# Changing a nanobody against a cysteine methyltransferase

The target is a cysteine methyltransferase from an Acidobacteriota bacterium.

Target sequence: MDSAIIRNEIYRIVRKIPRGSVLSYGDIGRIVGTGPRQVAAAMRACPAGLPWHRVVGAGGTIRTPGEYAWIQRERLIAEGIRFRGRGFSYDLYRWKTGKYPH

Starting nanobody, numbered sequentially: QVQLVESGGGSVQAGGSLRLSCAASGSISKDYIMGWFRQAPGKEREGVAALPVANGDTYYANSVKGRFTVSLDNAKNTVYLQMNSLKPEDTALYYCAALPDGPYVKRSGKKLTYWGQGTQVTVSA

Computed backbone of the complex, before any changes:
């Protein structure tokens, strides 16, 4: 599959994640037919204005580096996500619109 | 290259107010998050406030919520931090930063993080 097509599909899905919901790199990968490393690579080139903060590590972890980890945490808290220590319950906040391709 | 220059630091008694300014050398792109960070002696640098330029939302460390306000004046290319009800614990070197709004964005020459030199805030008991 063309990497540009996959990248555009990743951004389309991320743009639709609603406030207060998240998706993991792995779950995005399953939706578009790729792995979590390819999703991470696409996010490294993400366009401005994309809700990148709603993309999280497995189990509800913050994977962004340095100052971005603090910014991501605060943006998620402002959207109503309740942290327990350094993470949160992924299943509670996972976007559940159910639109996974077969 | 964007240059950031902070001003407005100083000494104040507890309960007082200060307004920090961060002047940018050019237009602040909607591709950036403007942030305030601080570092007290012997401590790690910590986030204070953040403002993604594209949507204008504001975010604060829990320790400053209700007391500090971050804002952006696009016409003057200047970010402000209004600090009210100051406490001795707020004593620190305060830095302005412009971070690309995309922590995964490749740093290979197109978008960089920029930091000011810092301005000292000292709050006496």
């Amino acid at each position: 599959m063309d990497s540009a097509i996959i990248r555009n599909e990743i951004y389309r899905i991320v743009r639709k994640i609603p406030r207060g919901s998240v998706l993991s790199y792995g779950d995005i990968g399953r939706i578009v037919g790729t792995g979590p490393r390819q999703v991470a690579a696409a996010m490294r080139a993400c366009p401005a204005g994309l809700p990148w903060h709603r993309v999280v590590g497995a189990g509800g972890t913050i994977r962004t580096p340095g100052e971005y980890a603090w910014i991501q945490r605060e943006r998620l808290i402002a959207e109503g996500i309740r942290f327990r220590g350094r993470g949160f319950s992924y299943d509670l906040y996972r976007w559940k619109t159910g639109k996974y391709p077969h | 290259q964007v240059q950031l220059v902070e001003s407005g630091g100083g000494s104040v008694q507890a309960g007082g107010s200060l307004r920090l300014s961060c002047a940018a050398s050019g237009s602040i792109s909607k591709d950036y998050i403007m942030g305030w960070f601080r570092q007290a002696p012997g401590k790690e640098r910590e986030g204070v406030a953040a403002l993604p330029v594209a949507n204008g939302d504001t975010y604060y460390a829990n320790s400053v919520k209700g007391r500090f306000t971050v804002s952006l004046d696009n016409a003057k290319n200047t970010v402000y931090l209004q600090m009210n009800s100051l406490k001795p614990e707020d004593t620190a070197l305060y830095y302005c930063a412009a971070l690309p709004d995309g922590p995964y964005v490749k740093r290979s020459g197109k978008k960089l993080t920029y930091w000011g030199q810092g301005t000292q805030v000292t709050v006496s008991a």

All structures and binding effects here are computed rather than measured.

## Ile33Leu

Binder Ile33, in CDR1, rests against target Ile71. Does Ile33Leu reduce binding?

Result: Yes, predicted binding falls. Leucine still meets Ile71, but binder Arg45 loses its salt bridge to target Glu67, and contacts gained elsewhere do not compensate. The different branching may shift how the nanobody sits. The starting design remains the incumbent.

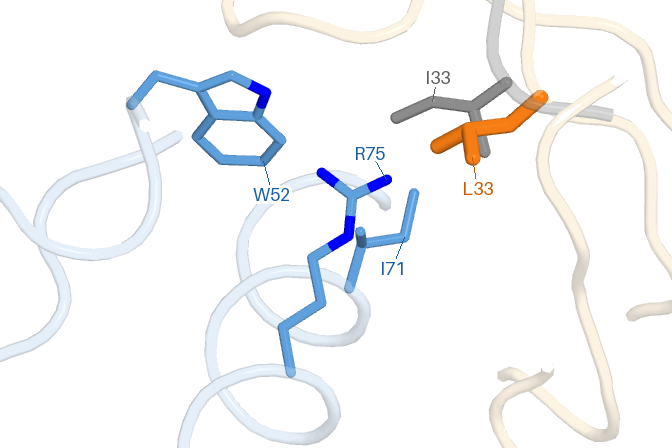
Ile33Leu near target Trp52, Ile71 and Arg75, with the old side chain gray, the new orange and target residues blue. The close-ups each come from a single predicted structure, whose polar contacts are dashed; the text follows the consensus of the predictions, so the two can differ.

## Asp31Leu, Ala50Ile and Asp101Gly

Binder Asp31 touches target Ala48, and Ala50 touches target Trp70. In CDR3, Asp101 hydrogen-bonds to target Trp52 and forms a salt bridge with Arg75. If built, would this mutant outbind the incumbent?

Result: Probably not; it is predicted to fall far short. Leu31 and Ile50 keep their partners, and Ile50 adds target Ile71. Gly101 bonds to Trp52 through its backbone but has no charge for Arg75, a plausible cost.

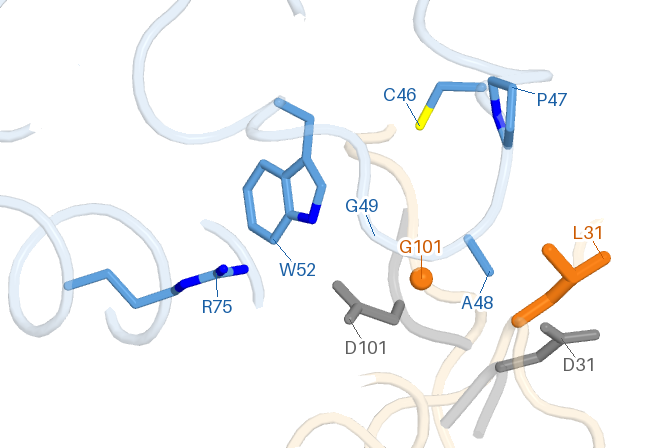
Asp101Gly and Asp31Leu near target Ala48, Trp52 and Arg75.

## Ala50Pro, Asn55Met and Tyr104Gly

Binder Ala50 meets target Trp70, Asn55 has no lasting partner, and Tyr104 hydrogen-bonds to target Tyr25 while lying against Met43, Arg44 and Thr64. Are these changes tolerated without loss of affinity?

Result: No, predicted affinity drops sharply. Neither Pro50 nor Met55 engages the target, and Gly104 only grazes Arg44. Lost packing at both 50 and 104 may contribute.

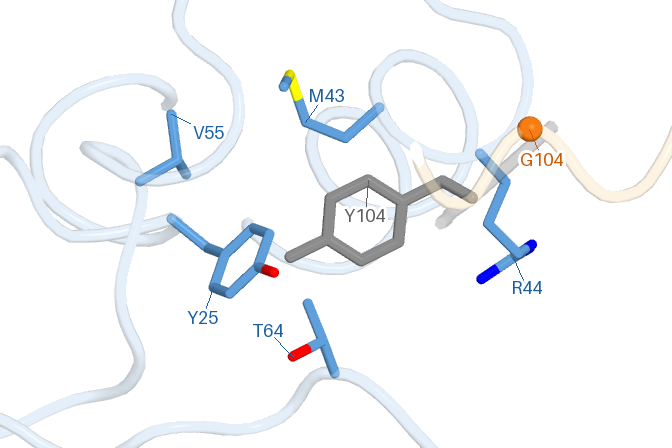
Tyr104Gly near target Tyr25, Met43, Arg44 and Thr64.

## Tyr59Asp and Pro100Asp

In CDR2, Tyr59 lies along target helix residues Glu74, Arg75 and Ala78. The backbone of binder Pro100 hydrogen-bonds to target Tyr68. Do two aspartates reduce binding?

Result: Yes, the predicted loss is large. Asp100 keeps the backbone bond. Asp59 pairs with Arg75, but binder Asp101 loses that bridge and Ala50 leaves target Trp70. A small carboxylate seems a poor substitute for the broad ring.

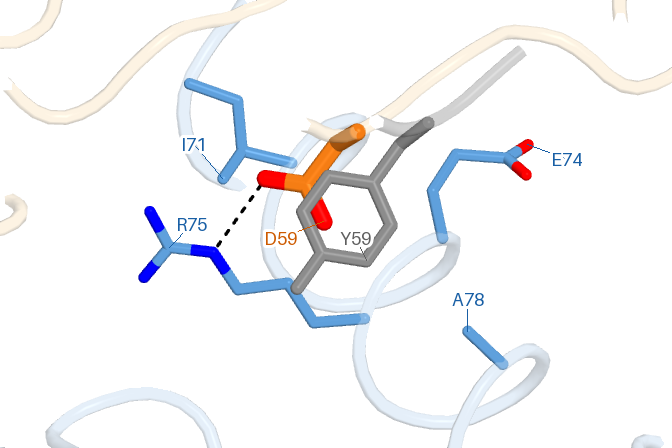
Tyr59Asp near target Glu74, Arg75 and Ala78.

## Asp101Glu

Binder Asp101 holds target Trp52 and Arg75. Would a mutant with the longer acid beat the incumbent?

Result: Probably not; predicted binding is about even. Glutamate keeps both the hydrogen bond and the salt bridge, suggesting that the carboxylate matters more than its reach. Aspartate stays.

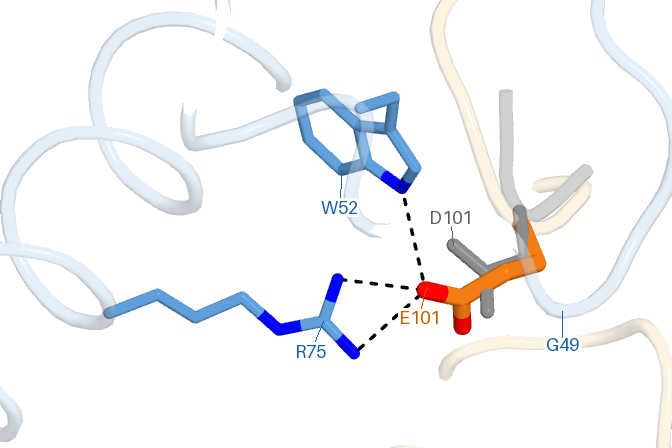
Asp101Glu near target Gly49, Trp52 and Arg75.

## Gly102Ala and Thr113Ile

In CDR3, Gly102 skims target Cys46, Trp52 and Tyr68, and Thr113 also brushes Tyr68. Can both change without costing affinity?

Result: Yes, and predicted affinity even improves. Ala102 makes a backbone hydrogen bond to Tyr68, Ile113 settles against that tyrosine, and binder Leu99 gains target Ile71. A less flexible loop and added hydrophobic surface may both help. This mutant becomes the incumbent.

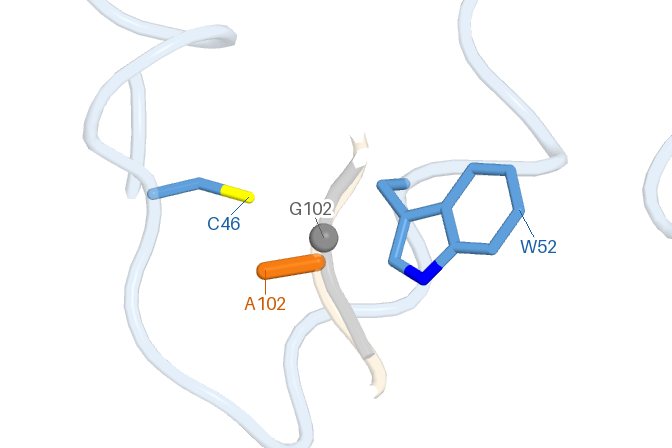
Gly102Ala near target Cys46 and Trp52.

## Leu99Gln and Tyr104Ile

Binder Leu99 sits against target Tyr68 and Ile71, while Tyr104 now only grazes target Arg44, Pro65 and Tyr68. Do these changes weaken binding?

Result: Yes, computed binding is far weaker. Ile104 reaches Tyr68, but Gln99 hardly meets its partners. Binder Pro100 loses its backbone bond, and Asp31 leaves target Ala48. A polar amide probably suits the hydrophobic patch poorly.

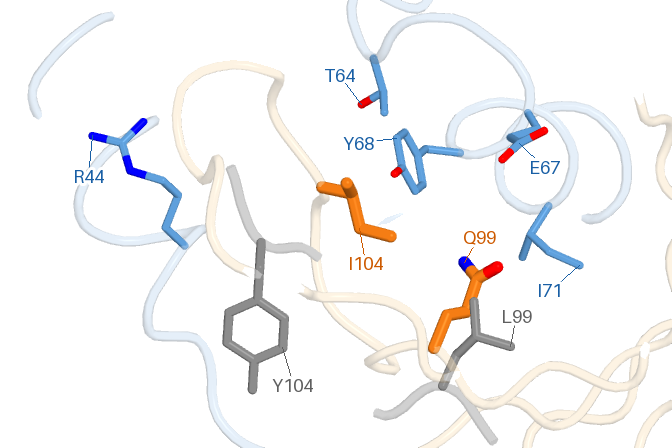
Tyr104Ile and Leu99Gln near target Arg44, Tyr68 and Ile71.

## Pro52Val

In CDR2, Pro52 makes only glancing contact with target Arg75. Assuming Pro52Val were built, would it bind better than the incumbent?

Result: Most likely, yes, by prediction. Valine remains marginal to the interface, while target Arg44 trades packing with binder Val105 for Tyr104. These contacts do not explain the gain. Val52 is carried forward.

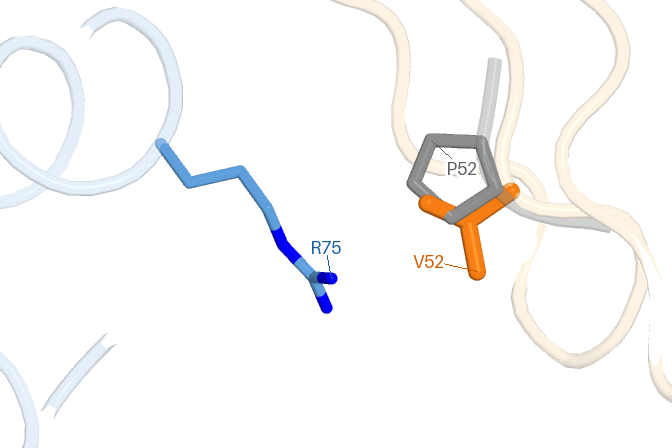
Pro52Val near target Arg75.

## Pro103Asp and Tyr104Leu

Binder Pro103 nestles against target Cys46, Trp52 and Thr64, and Tyr104 against target Arg44. Does affinity survive these changes intact?

Result: No, modelled affinity declines. Asp103 finds no stable partner, Leu104 moves to Trp52, and binder Ala102 loses its bond to target Tyr68. A charge may be unwelcome on this largely nonpolar surface.

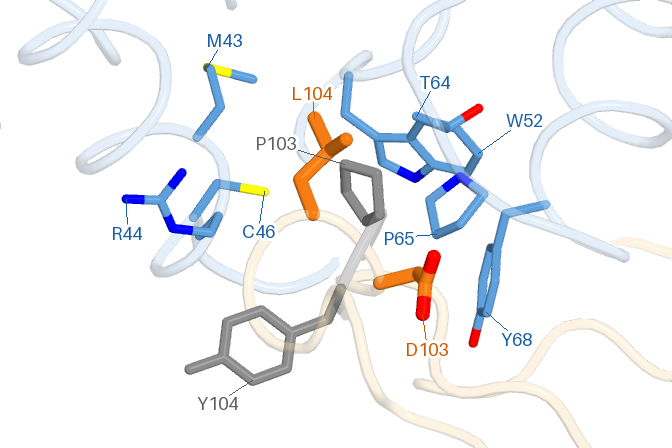
Pro103Asp and Tyr104Leu near target Arg44, Cys46, Trp52 and Thr64.

## Tyr59Leu and Leu99Gln

Binder Tyr59 covers target Glu74, Arg75 and Ala78, and Leu99 covers target Tyr68 and Ile71. Does this pair reduce binding?

Result: Yes, predicted binding falls steeply. Leu59 exchanges Ala78 for Ile71, and Gln99 keeps only Tyr68. Binder residues 100 and 102 lose their backbone bonds to Tyr68. Glutamine again looks suspect, though neither mutant isolates it.

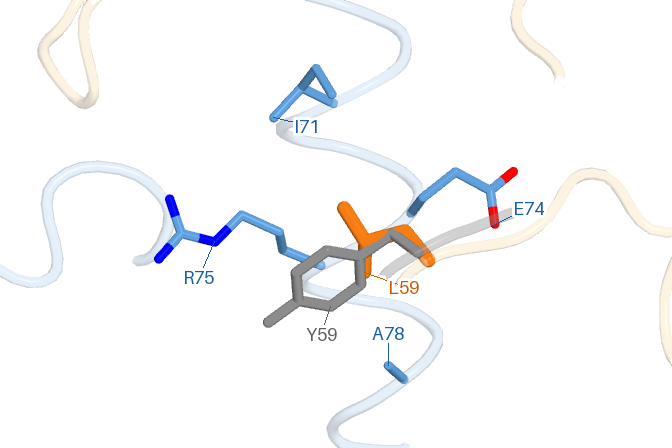
Tyr59Leu near target Ile71, Glu74, Arg75 and Ala78.

## Pro100Gly, Asp101Ala and Ala102Asn

The backbones of binder Pro100 and Ala102 bond to target Tyr68, while Asp101 holds target Trp52 and Arg75. Would this mutant outbind the incumbent?

Result: Probably not; it is expected to fall short. Gly100 keeps its bond, Ala101 contacts target Ala48 and Trp52, and Asn102 touches target Cys46 and bonds to the Arg44 backbone. These gains may not repay the lost salt bridge and a looser loop.

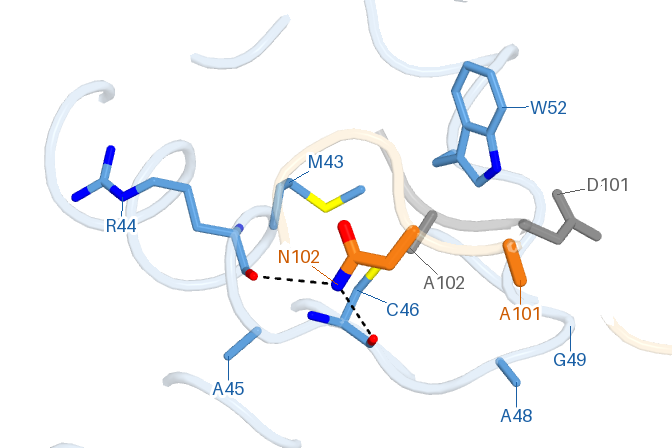
Ala102Asn and Asp101Ala near target Arg44, Cys46, Ala48 and Trp52.

## Val52Ile, Pro100Arg and Asp101Leu

Binder Val52 brushes target Arg75, Pro100 bonds to target Tyr68, and Asp101 engages target Trp52 and Arg75. Are these replacements tolerated?

Result: No, predicted affinity drops. Ile52 now leans on Arg75, Arg100 keeps the backbone bond, and the Leu101 backbone bonds to Trp52. Packing against Arg75 apparently cannot replace pairing with its charge.

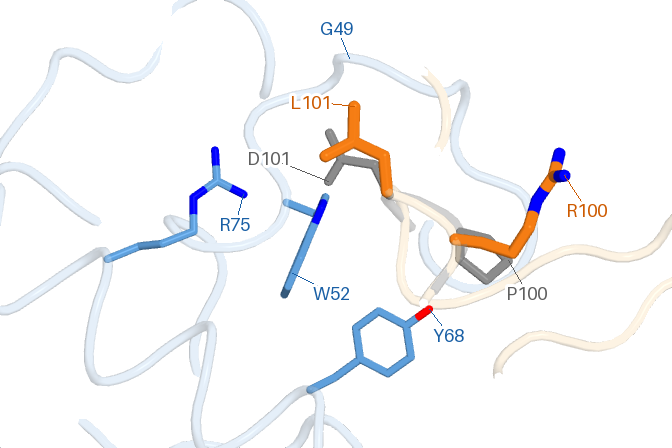
Asp101Leu and Pro100Arg near target Trp52, Tyr68 and Arg75.

## Tyr59Asp, Pro100Trp and Asp101Leu

Binder Tyr59 and Asp101 both engage target Arg75, among other partners, and Pro100 bonds to target Tyr68. Does changing all three reduce binding?

Result: Yes, by a wide predicted margin. Asp59 touches target Glu74 and Arg75 but loses Ala78, Trp100 keeps the backbone bond, and Leu101 lies against target Trp52 and Tyr68. Losing both the tyrosine ring and the salt bridge is the likely cost.

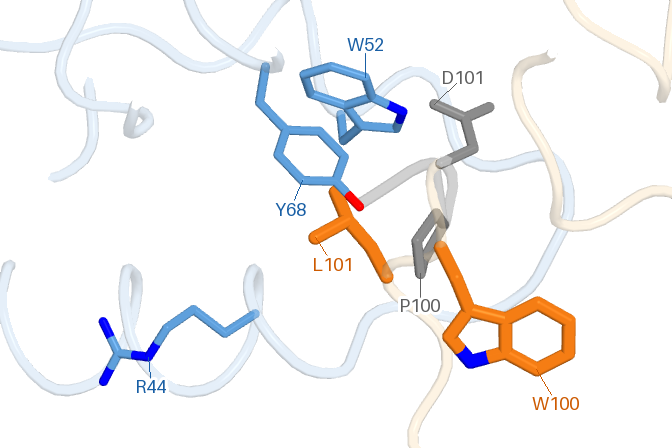
Asp101Leu and Pro100Trp near target Arg44, Trp52 and Tyr68, with the old binder laid onto the new pose.

## Leu99His, Ala102Met and Ile113Tyr

All three binder residues contact target Tyr68, Ala102 through its backbone, and Leu99 also meets target Ile71. Would these replacements beat the incumbent?

Result: Probably not; computed binding is far poorer. His99 keeps Tyr68 but loses Ile71, while Met102 and Tyr113 make only faint contact. The fit around Tyr68 seems to prefer compact aliphatic side chains here.

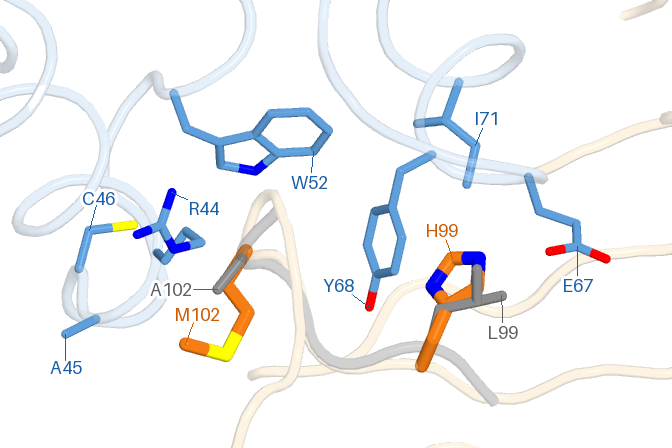
Leu99His and Ala102Met near target Cys46, Trp52, Tyr68 and Ile71.

## Pro100Phe, Pro103Trp and Tyr104Val

Binder Pro100 bonds to target Tyr68, Pro103 meets target Cys46, Trp52 and Thr64, and Tyr104 meets target Arg44. Are these changes tolerated without loss of affinity?

Result: Yes, and predicted affinity rises. Phe100 keeps the bond and adds target Ala48. Trp103 spans target Arg44, Thr64, Pro65 and Tyr68, and Val104 lines target Arg44, Ala45 and Cys46. Binder Val105 gains a backbone bond to Arg44, while Ala102 trades its Tyr68 bond for contact with Trp52. Broader packing probably helps, though no single change can claim the credit. All three join the incumbent.

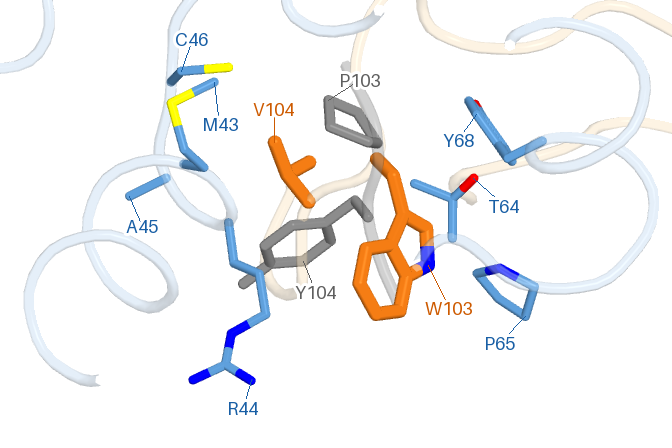
Pro103Trp and Tyr104Val near target Arg44, Ala45, Cys46, Thr64, Pro65 and Tyr68.

## Asp101Ile and Ala102Val

Binder Asp101 bonds to target Trp52 and Arg75, and Ala102 rests on that tryptophan. Do these branched replacements reduce binding?

Result: Yes, the predicted loss is large. Ile101 touches Trp52 without the polar bonds, Val102 shifts to target Pro47 and Ala48, and binder Asp31 and Phe100 lose Ala48. Missing charge and crowding may both contribute.

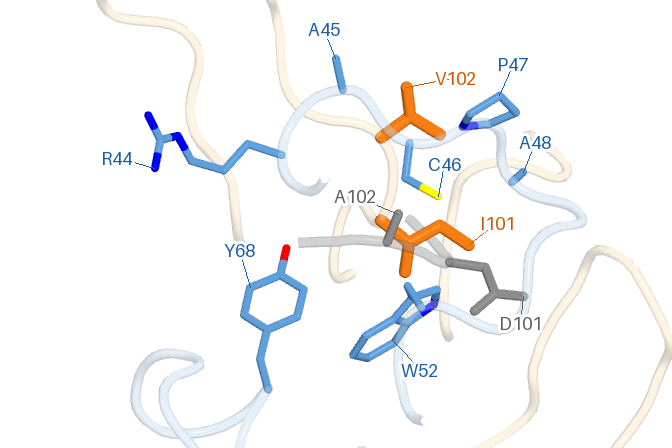
Asp101Ile and Ala102Val near target Pro47, Ala48 and Trp52.

## What does this target want?

The best design carries Pro52Val, Pro100Phe, Gly102Ala, Pro103Trp, Tyr104Val and Thr113Ile. It is predicted to bind far better than the start, with a confidently modelled interface.

Final sequence: QVQLVESGGGSVQAGGSLRLSCAASGSISKDYIMGWFRQAPGKEREGVAALVVANGDTYYANSVKGRFTVSLDNAKNTVYLQMNSLKPEDTALYYCAALFDAWVVKRSGKKLIYWGQGTQVTVSA

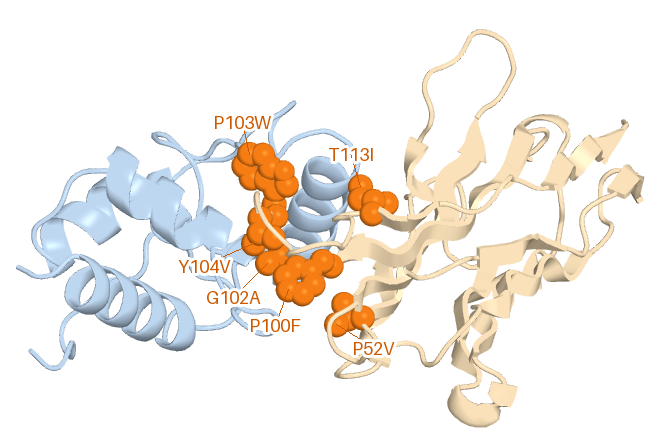
The final complex, target pale blue and binder pale orange, with changed side chains as orange spheres.

The predictions favor an acid at binder position 101, aspartate or glutamate, facing target Trp52 and Arg75. They favor Tyr59 along the target helix, Ile33 and Leu99 against target Ile71, and Ile113 beside target Tyr68. Within CDR3, they prefer a small Ala102 and the combination of Phe100, Trp103 and Val104. Position 100 offers its backbone to Tyr68 with every side chain tried. Val52 helps for unclear reasons.

They disfavor leucine at 33, and mutants that remove the acid at 101, replace Tyr59, put polar residues at 99, place aspartate at 103 or enlarge 102 beyond alanine. Most of those changes come in combinations, so their individual costs remain inferences.